Mutating a nanobody against a Paracoccus AMP-binding protein

The target is an AMP-binding protein from Paracoccus, possibly a single domain of it: MQARVGALAHALTQDYGITEGDRVLVQSANCLQMLETMFACWRIGAVWVPANFRLSPDDLAYLAQSSGAKAIFCGAQFPDHAAACAVHIPAIIPIGVSPLGPDHDALIARNMGRMPPEAAMARDDPA

The starting binder is a 113-residue nanobody: DVQLVESGGGLVQPGGSLRLSCAASESTFSEYLMAWYRQGPGEQRELVAVIFPAGRTNYADSVKGRFTISRDNAKNMVYLLMSNLRPEDTAVYYCNRHTNAPWGQGTQVTVSS

Numbering runs sequentially along each chain and follows no antibody scheme. All structures and binding outcomes here come from computation, and none has been measured.

The nanobody's CDR2 lies across a target helix, Pro79 to Val87, and a nearby target loop, Ser98 to Pro102. Binder Leu47, Val50, Phe52 and Pro53 cover a nonpolar patch formed by target Ala83, Ala86, Val87 and Leu100. Binder Arg56 forms a salt bridge with target Asp80, and binder Asn58 hydrogen-bonds to the backbone of target Ala83. Elsewhere, Tyr32 of CDR1 meets target Pro102 and Arg110, while Asn100 of CDR3 meets target Gln14 to Tyr16. Each variant is compared with the template, the best design so far, and mutations always refer to the binder.

1. L33I is predicted to diminish binding. Leu33 in CDR1 only grazes target Pro90, yet with isoleucine the complex cannot be modelled reliably. So light a contact does not explain the loss. The starting design remains the template.

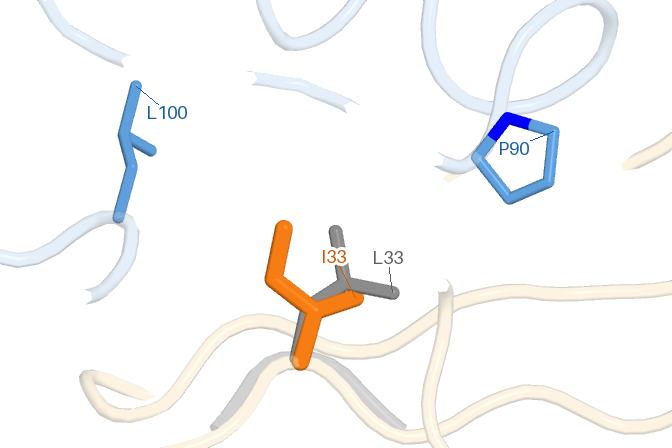
L33I overlaid on the template's pose near target Pro90 and Leu100, with the old side chain gray, the new one orange and target residues blue. Only one of the repeated predictions is pictured each time, with dashes for its possible hydrogen bonds; some don't hold up in repeat predictions, and the text doesn't count them.

2. The L33I/F52G/N100S variant is predicted to bind more weakly and has no dependable pose. Glycine removes the ring that covers target Ala83, Ala86 and Leu100, and serine shortens a residue that hydrogen-bonds to the backbone of target Gln14. Either could hurt, but L33I is already unfavorable alone.

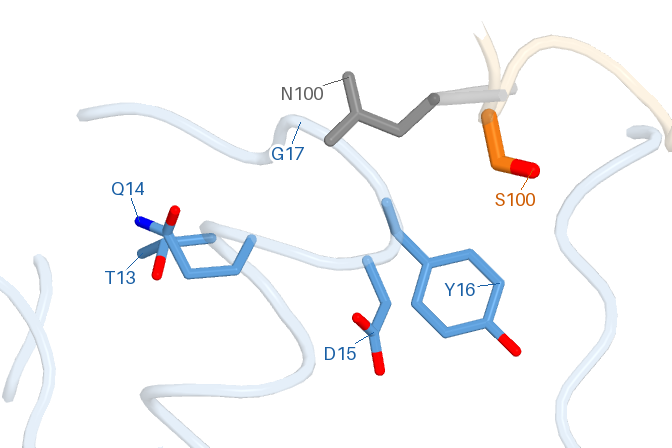
N100S overlaid on the template's pose, beside target Thr13 to Gly17.

3. E31D/F52I/P53T is predicted to diminish binding sharply. Binder Glu31 only skims target Gly101 and Pro102, whereas binder Phe52 and Pro53 both rest against target Leu100. Disturbed nonpolar packing is the likelier cause, though the variant's placement is too uncertain to check.

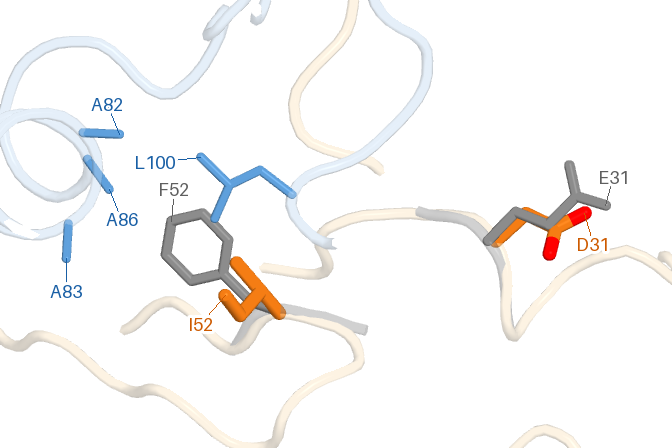
F52I and E31D overlaid on the template's pose, with target Ala82, Ala83, Ala86 and Leu100.

4. With R56E/Y59W/T99S, the nanobody is predicted to bind more weakly. Binder Tyr59 and Thr99 hardly reach the target, but R56E replaces the salt-bridge partner of target Asp80 with a like charge. Repulsion is a reasonable guess, with no reliable pose to confirm it.

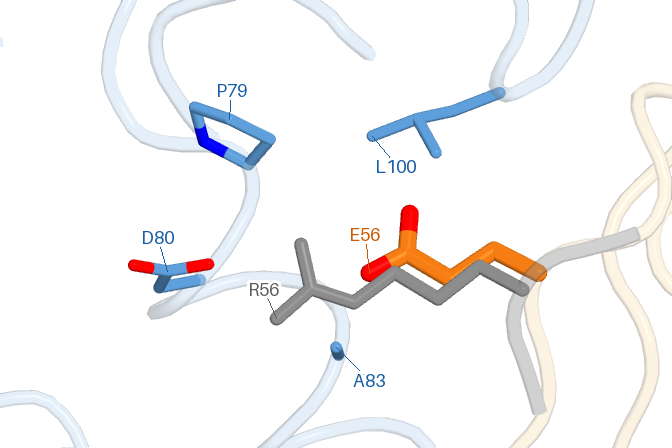
R56E with target Pro79, Asp80, Ala83 and Leu100.

5. A54L is predicted to boost binding greatly. Ala54 in CDR2 just brushes target Pro99, while leucine lies against target Pro99, Leu100 and Gly101 and makes a main-chain hydrogen bond with Leu100. The larger side chain probably seats the loop so that the two backbones can pair. Other contacts shift too: binder Pro53 moves from target Leu100 to Pro102, binder Leu33 and Phe52 pick up target Pro90 and Ala82 respectively, and binder Asn100 leaves target Tyr16. This variant becomes the template.

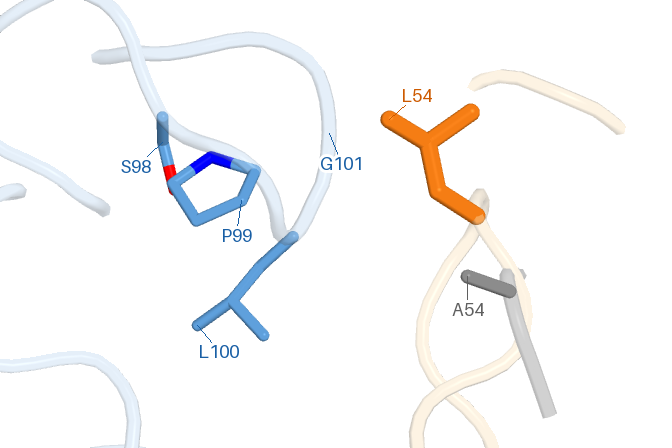
A54L with target Ser98, Pro99, Leu100 and Gly101.

6. L33I/Y59A/T99S gives a variant predicted to bind more tightly. Binder Ile33 keeps the contact with target Pro90 and adds target Ile92, which binder Phe52 gives up. Binder position 59 still only grazes target Val87, and position 99 has no persistent contact before or after. Binder Glu31 now reaches target Arg110, and binder Tyr32 hydrogen-bonds to target Asp15. Isoleucine, unfavorable in the starting design, may fit better once Leu54 is present, but its share of the gain is not isolated. All three mutations enter the template.

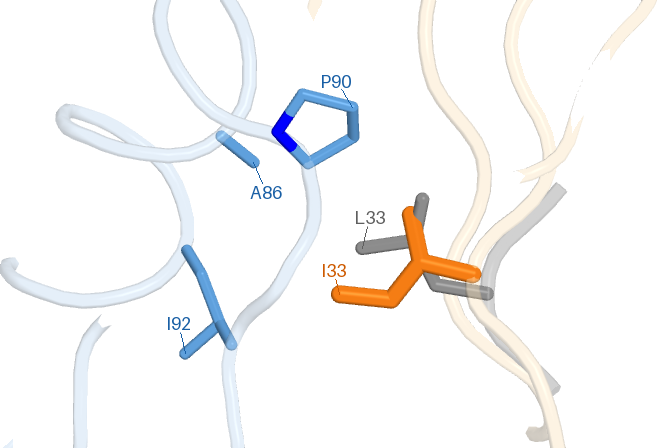
L33I with target Ala86, Pro90 and Ile92.

7. N58I is predicted to diminish binding severely. Isoleucine sits against target Ala83 and Val87 but cannot make the asparagine's hydrogen bond to the Ala83 backbone. Even on this nonpolar helix face, packing appears to be a poor substitute for that bond.

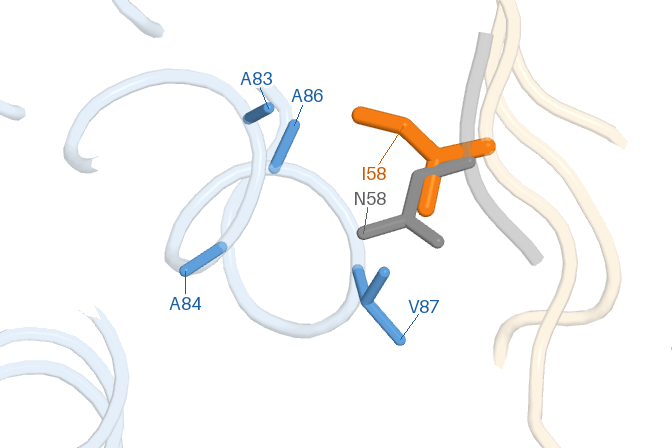
N58I with target Ala83, Ala84, Ala86 and Val87.

8. The L54I variant is predicted to bind far more weakly. Isoleucine retains target Pro99 but loses Leu100, Gly101 and the main-chain hydrogen bond, and CDR1 loses contacts with target Arg110 and Asp15. Since the two side chains are isomers, shape is the likely cause: branching next to the backbone may hold the loops apart.

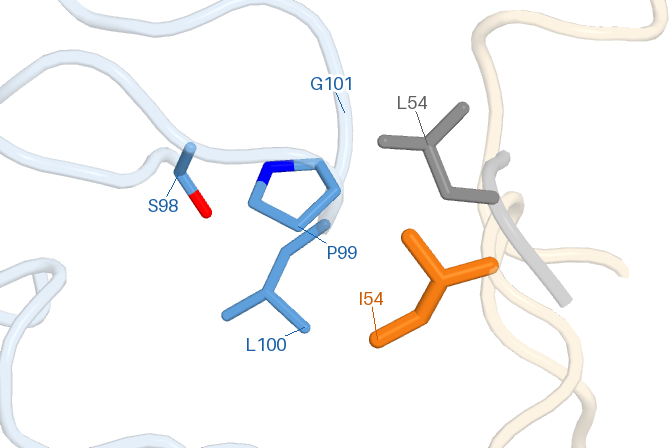
L54I with target Ser98, Pro99, Leu100 and Gly101.

9. P53Q is predicted to boost binding. Glutamine keeps the proline's contacts with target Gly101 and Pro102 and adds a main-chain hydrogen bond to target Leu100. Proline lacks an amide hydrogen and restricts the backbone, so the gain may owe more to its removal than to glutamine itself. Binder Phe52 regains target Ile92 and binder His98 reaches target Ala91. In exchange, binder Tyr32 and Arg97 lose hydrogen bonds to target Asp15, and binder Glu31 leaves target Pro102. The template now carries Gln53.

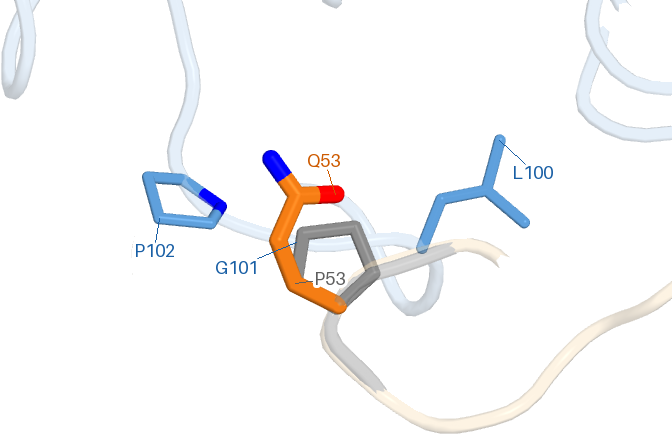
P53Q with target Leu100, Gly101 and Pro102.

10. N100P is predicted to leave binding about the same. Binder Asn100 hydrogen-bonds to the backbone of target Gln14 and Asp15, whereas proline merely brushes target Tyr16. A new hydrogen bond from binder His98 to that tyrosine may compensate, or the lost bonds may be worth little. The template keeps Asn100.

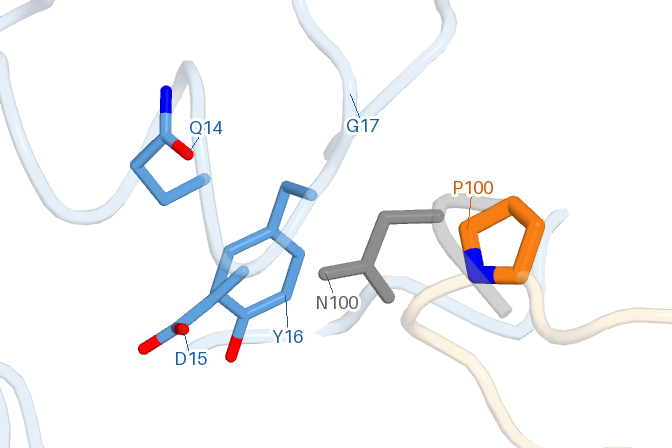
N100P with target Gln14, Asp15, Tyr16 and Gly17.

11. V50A/F52N/N58G is predicted to diminish binding greatly, and no credible complex emerges. In the template, Val50 covers target Ala86 and Val87, and Phe52 spans target Ala82, Ala83, Ala86, Ile92 and Leu100. Smaller or polar replacements presumably leave this patch poorly covered, while glycine removes the side chain that bonds to target Ala83.

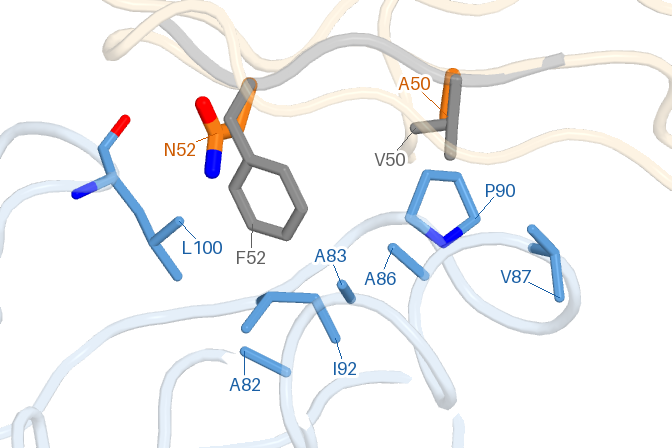
F52N and V50A overlaid on the template's pose, with target Ala83, Ala86, Val87, Ile92 and Leu100.

12. With E31L/F52Y/L54S, the nanobody is predicted to bind much more weakly and cannot be placed with confidence. Binder Leu31 cannot keep the glutamate's salt bridge to target Arg110, tyrosine brings a hydroxyl to a nonpolar patch, and serine lacks the bulk to cover target Pro99 to Gly101. Any of these could contribute.

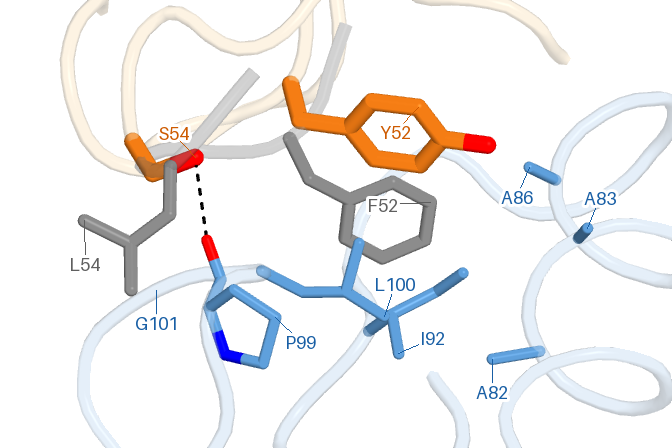
F52Y and L54S with target Ala82, Ala83, Ala86, Ile92 and Pro99 to Gly101.

13. N58L is predicted to diminish binding sharply, leaving the pose undefined. Leucine resembles asparagine in size and branching but cannot hydrogen-bond through its side chain to target Ala83. Together with N58I, this suggests that the amide is what matters here.

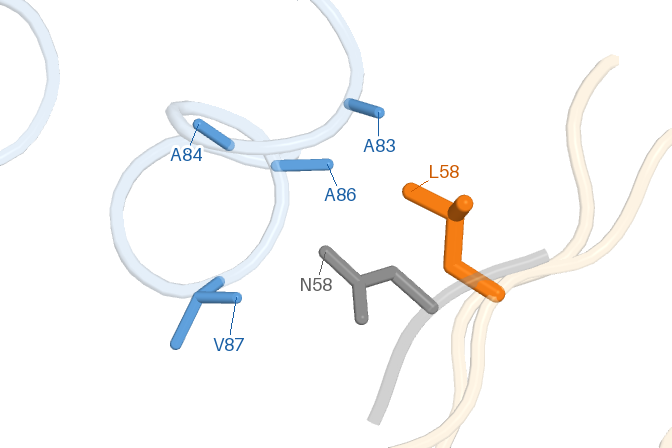
N58L with target Ala83, Ala84, Ala86 and Val87.

14. The R56G variant is predicted to bind far more weakly, with no settled pose. Binder Arg56 pairs its charge with target Asp80 and lays its long side chain over target Ala83 and Leu100. Glycine does neither and may also loosen CDR2, so the loss need not be purely electrostatic.

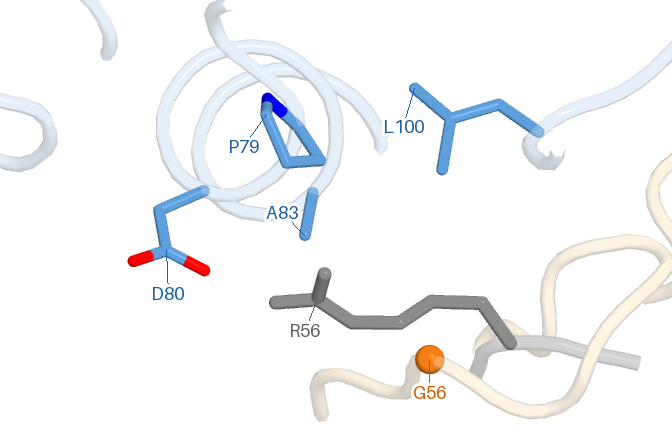
R56G with target Pro79, Asp80, Ala83 and Leu100.

15. Y32R/I33W/R56G is predicted to diminish binding severely, and the complex is poorly defined. R56G alone could account for that. Binder Arg32 might also repel target Arg110, which the tyrosine touches lightly, and tryptophan might crowd the spot where binder Ile33 meets target Pro90 and Ile92.

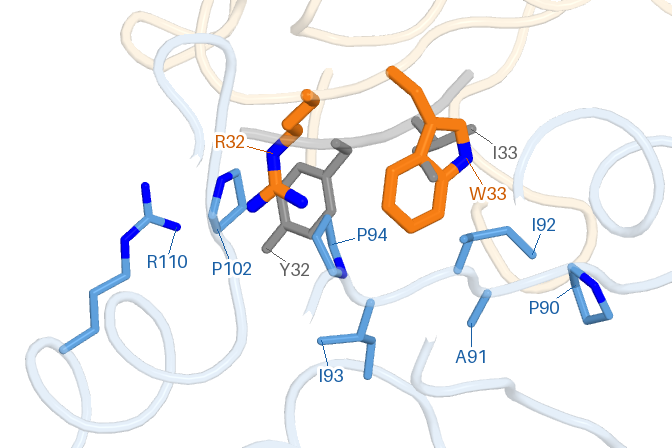
I33W and Y32R with target Pro90 to Pro94, Pro102 and Arg110.

16. Y32R/F52W/H98L yields a variant predicted to bind much more weakly, without a trustworthy pose. Binder Tyr32 has little contact to lose, but tryptophan may be too large for the phenylalanine's place between target helix and loop. Leucine also replaces a histidine resting on target Tyr16 and Ala91. These effects cannot be separated.

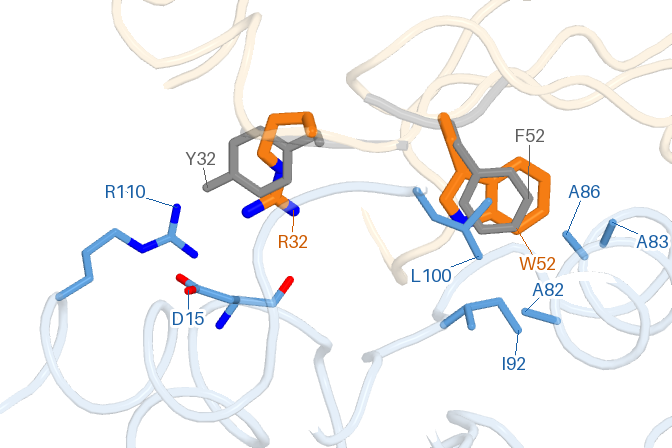
F52W and Y32R overlaid on the template's pose, with target Asp15, Ala83, Ala86, Ile92, Leu100 and Arg110.

17. Q53T/R56Y/N58M is predicted to diminish binding greatly, and its placement is uncertain. Threonine could in principle keep the main-chain bond to target Leu100. Tyrosine, however, has no charge for target Asp80, and methionine no side-chain amide for target Ala83, so these two mutations at already sensitive positions are the likelier causes.

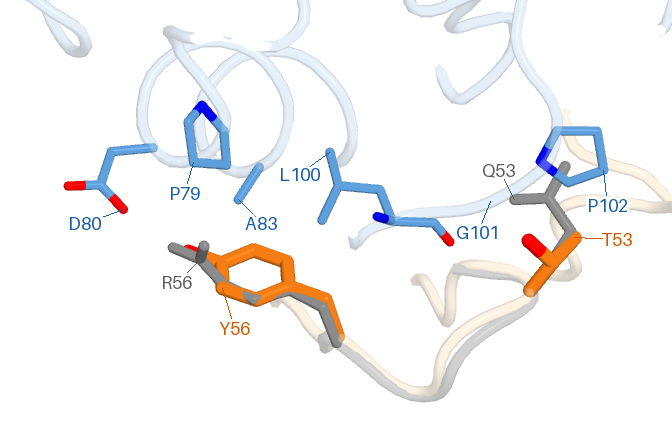
Q53T and R56Y overlaid on the template's pose, with target Asp80, Ala83 and Leu100 to Pro102.

18. With N58D, the nanobody is predicted to bind far more weakly and finds no reliable pose. Aspartate has nearly the shape of asparagine, but its carboxylate cannot donate a hydrogen bond to the backbone carbonyl of target Ala83. A missing donor would explain the isoleucine, leucine and aspartate results alike.

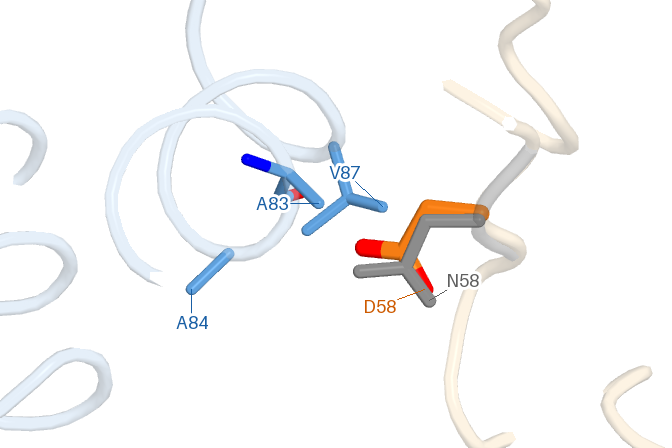
N58D overlaid on the template's pose, with target Ala83, Ala84 and Val87.

The best design is variant 9, which carries L33I/P53Q/A54L/Y59A/T99S. It is predicted to bind far more tightly than the starting nanobody, and its interface is modelled with confidence.

Its sequence is: DVQLVESGGGLVQPGGSLRLSCAASESTFSEYIMAWYRQGPGEQRELVAVIFQLGRTNAADSVKGRFTISRDNAKNMVYLLMSNLRPEDTAVYYCNRHSNAPWGQGTQVTVSS

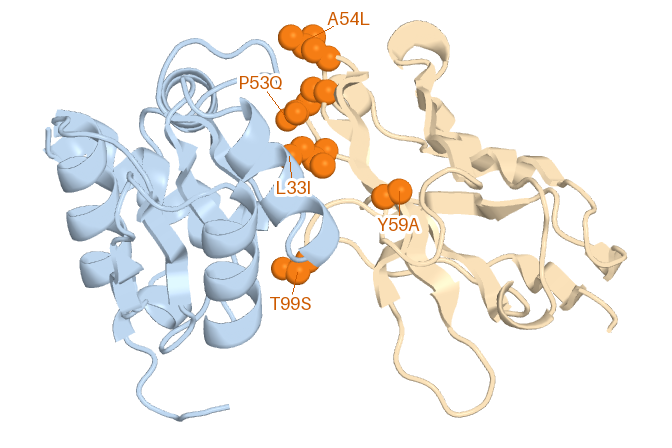
The whole final complex, with the target pale blue, the binder pale orange and the side chains that differ from the start as orange spheres.

Against this target, the predictions favor a binder whose CDR2 grips both the helix and the neighboring loop. On the loop side, they favor leucine at binder position 54 and glutamine over proline at 53, both pairing their backbones with target Leu100. On the helix side, they favor binder Arg56 opposite target Asp80, and binder Asn58 as the likely hydrogen-bond donor to target Ala83. Binder Phe52, Val50, Leu47 and Ile33 supply nonpolar cover around these anchors, though their individual worth in this design is untested. Position 100 in CDR3 looks more forgiving, since it accepts proline.

The predictions argue against isoleucine or a return to alanine at binder position 54, against giving up the arginine at 56, and against nonpolar or acidic side chains at 58. Phe52 is also best kept, as every variant that replaces it is predicted to bind more weakly, although always alongside other mutations. Chemical similarity is a poor guide at the anchors, where even L54I and N58D carry large predicted losses.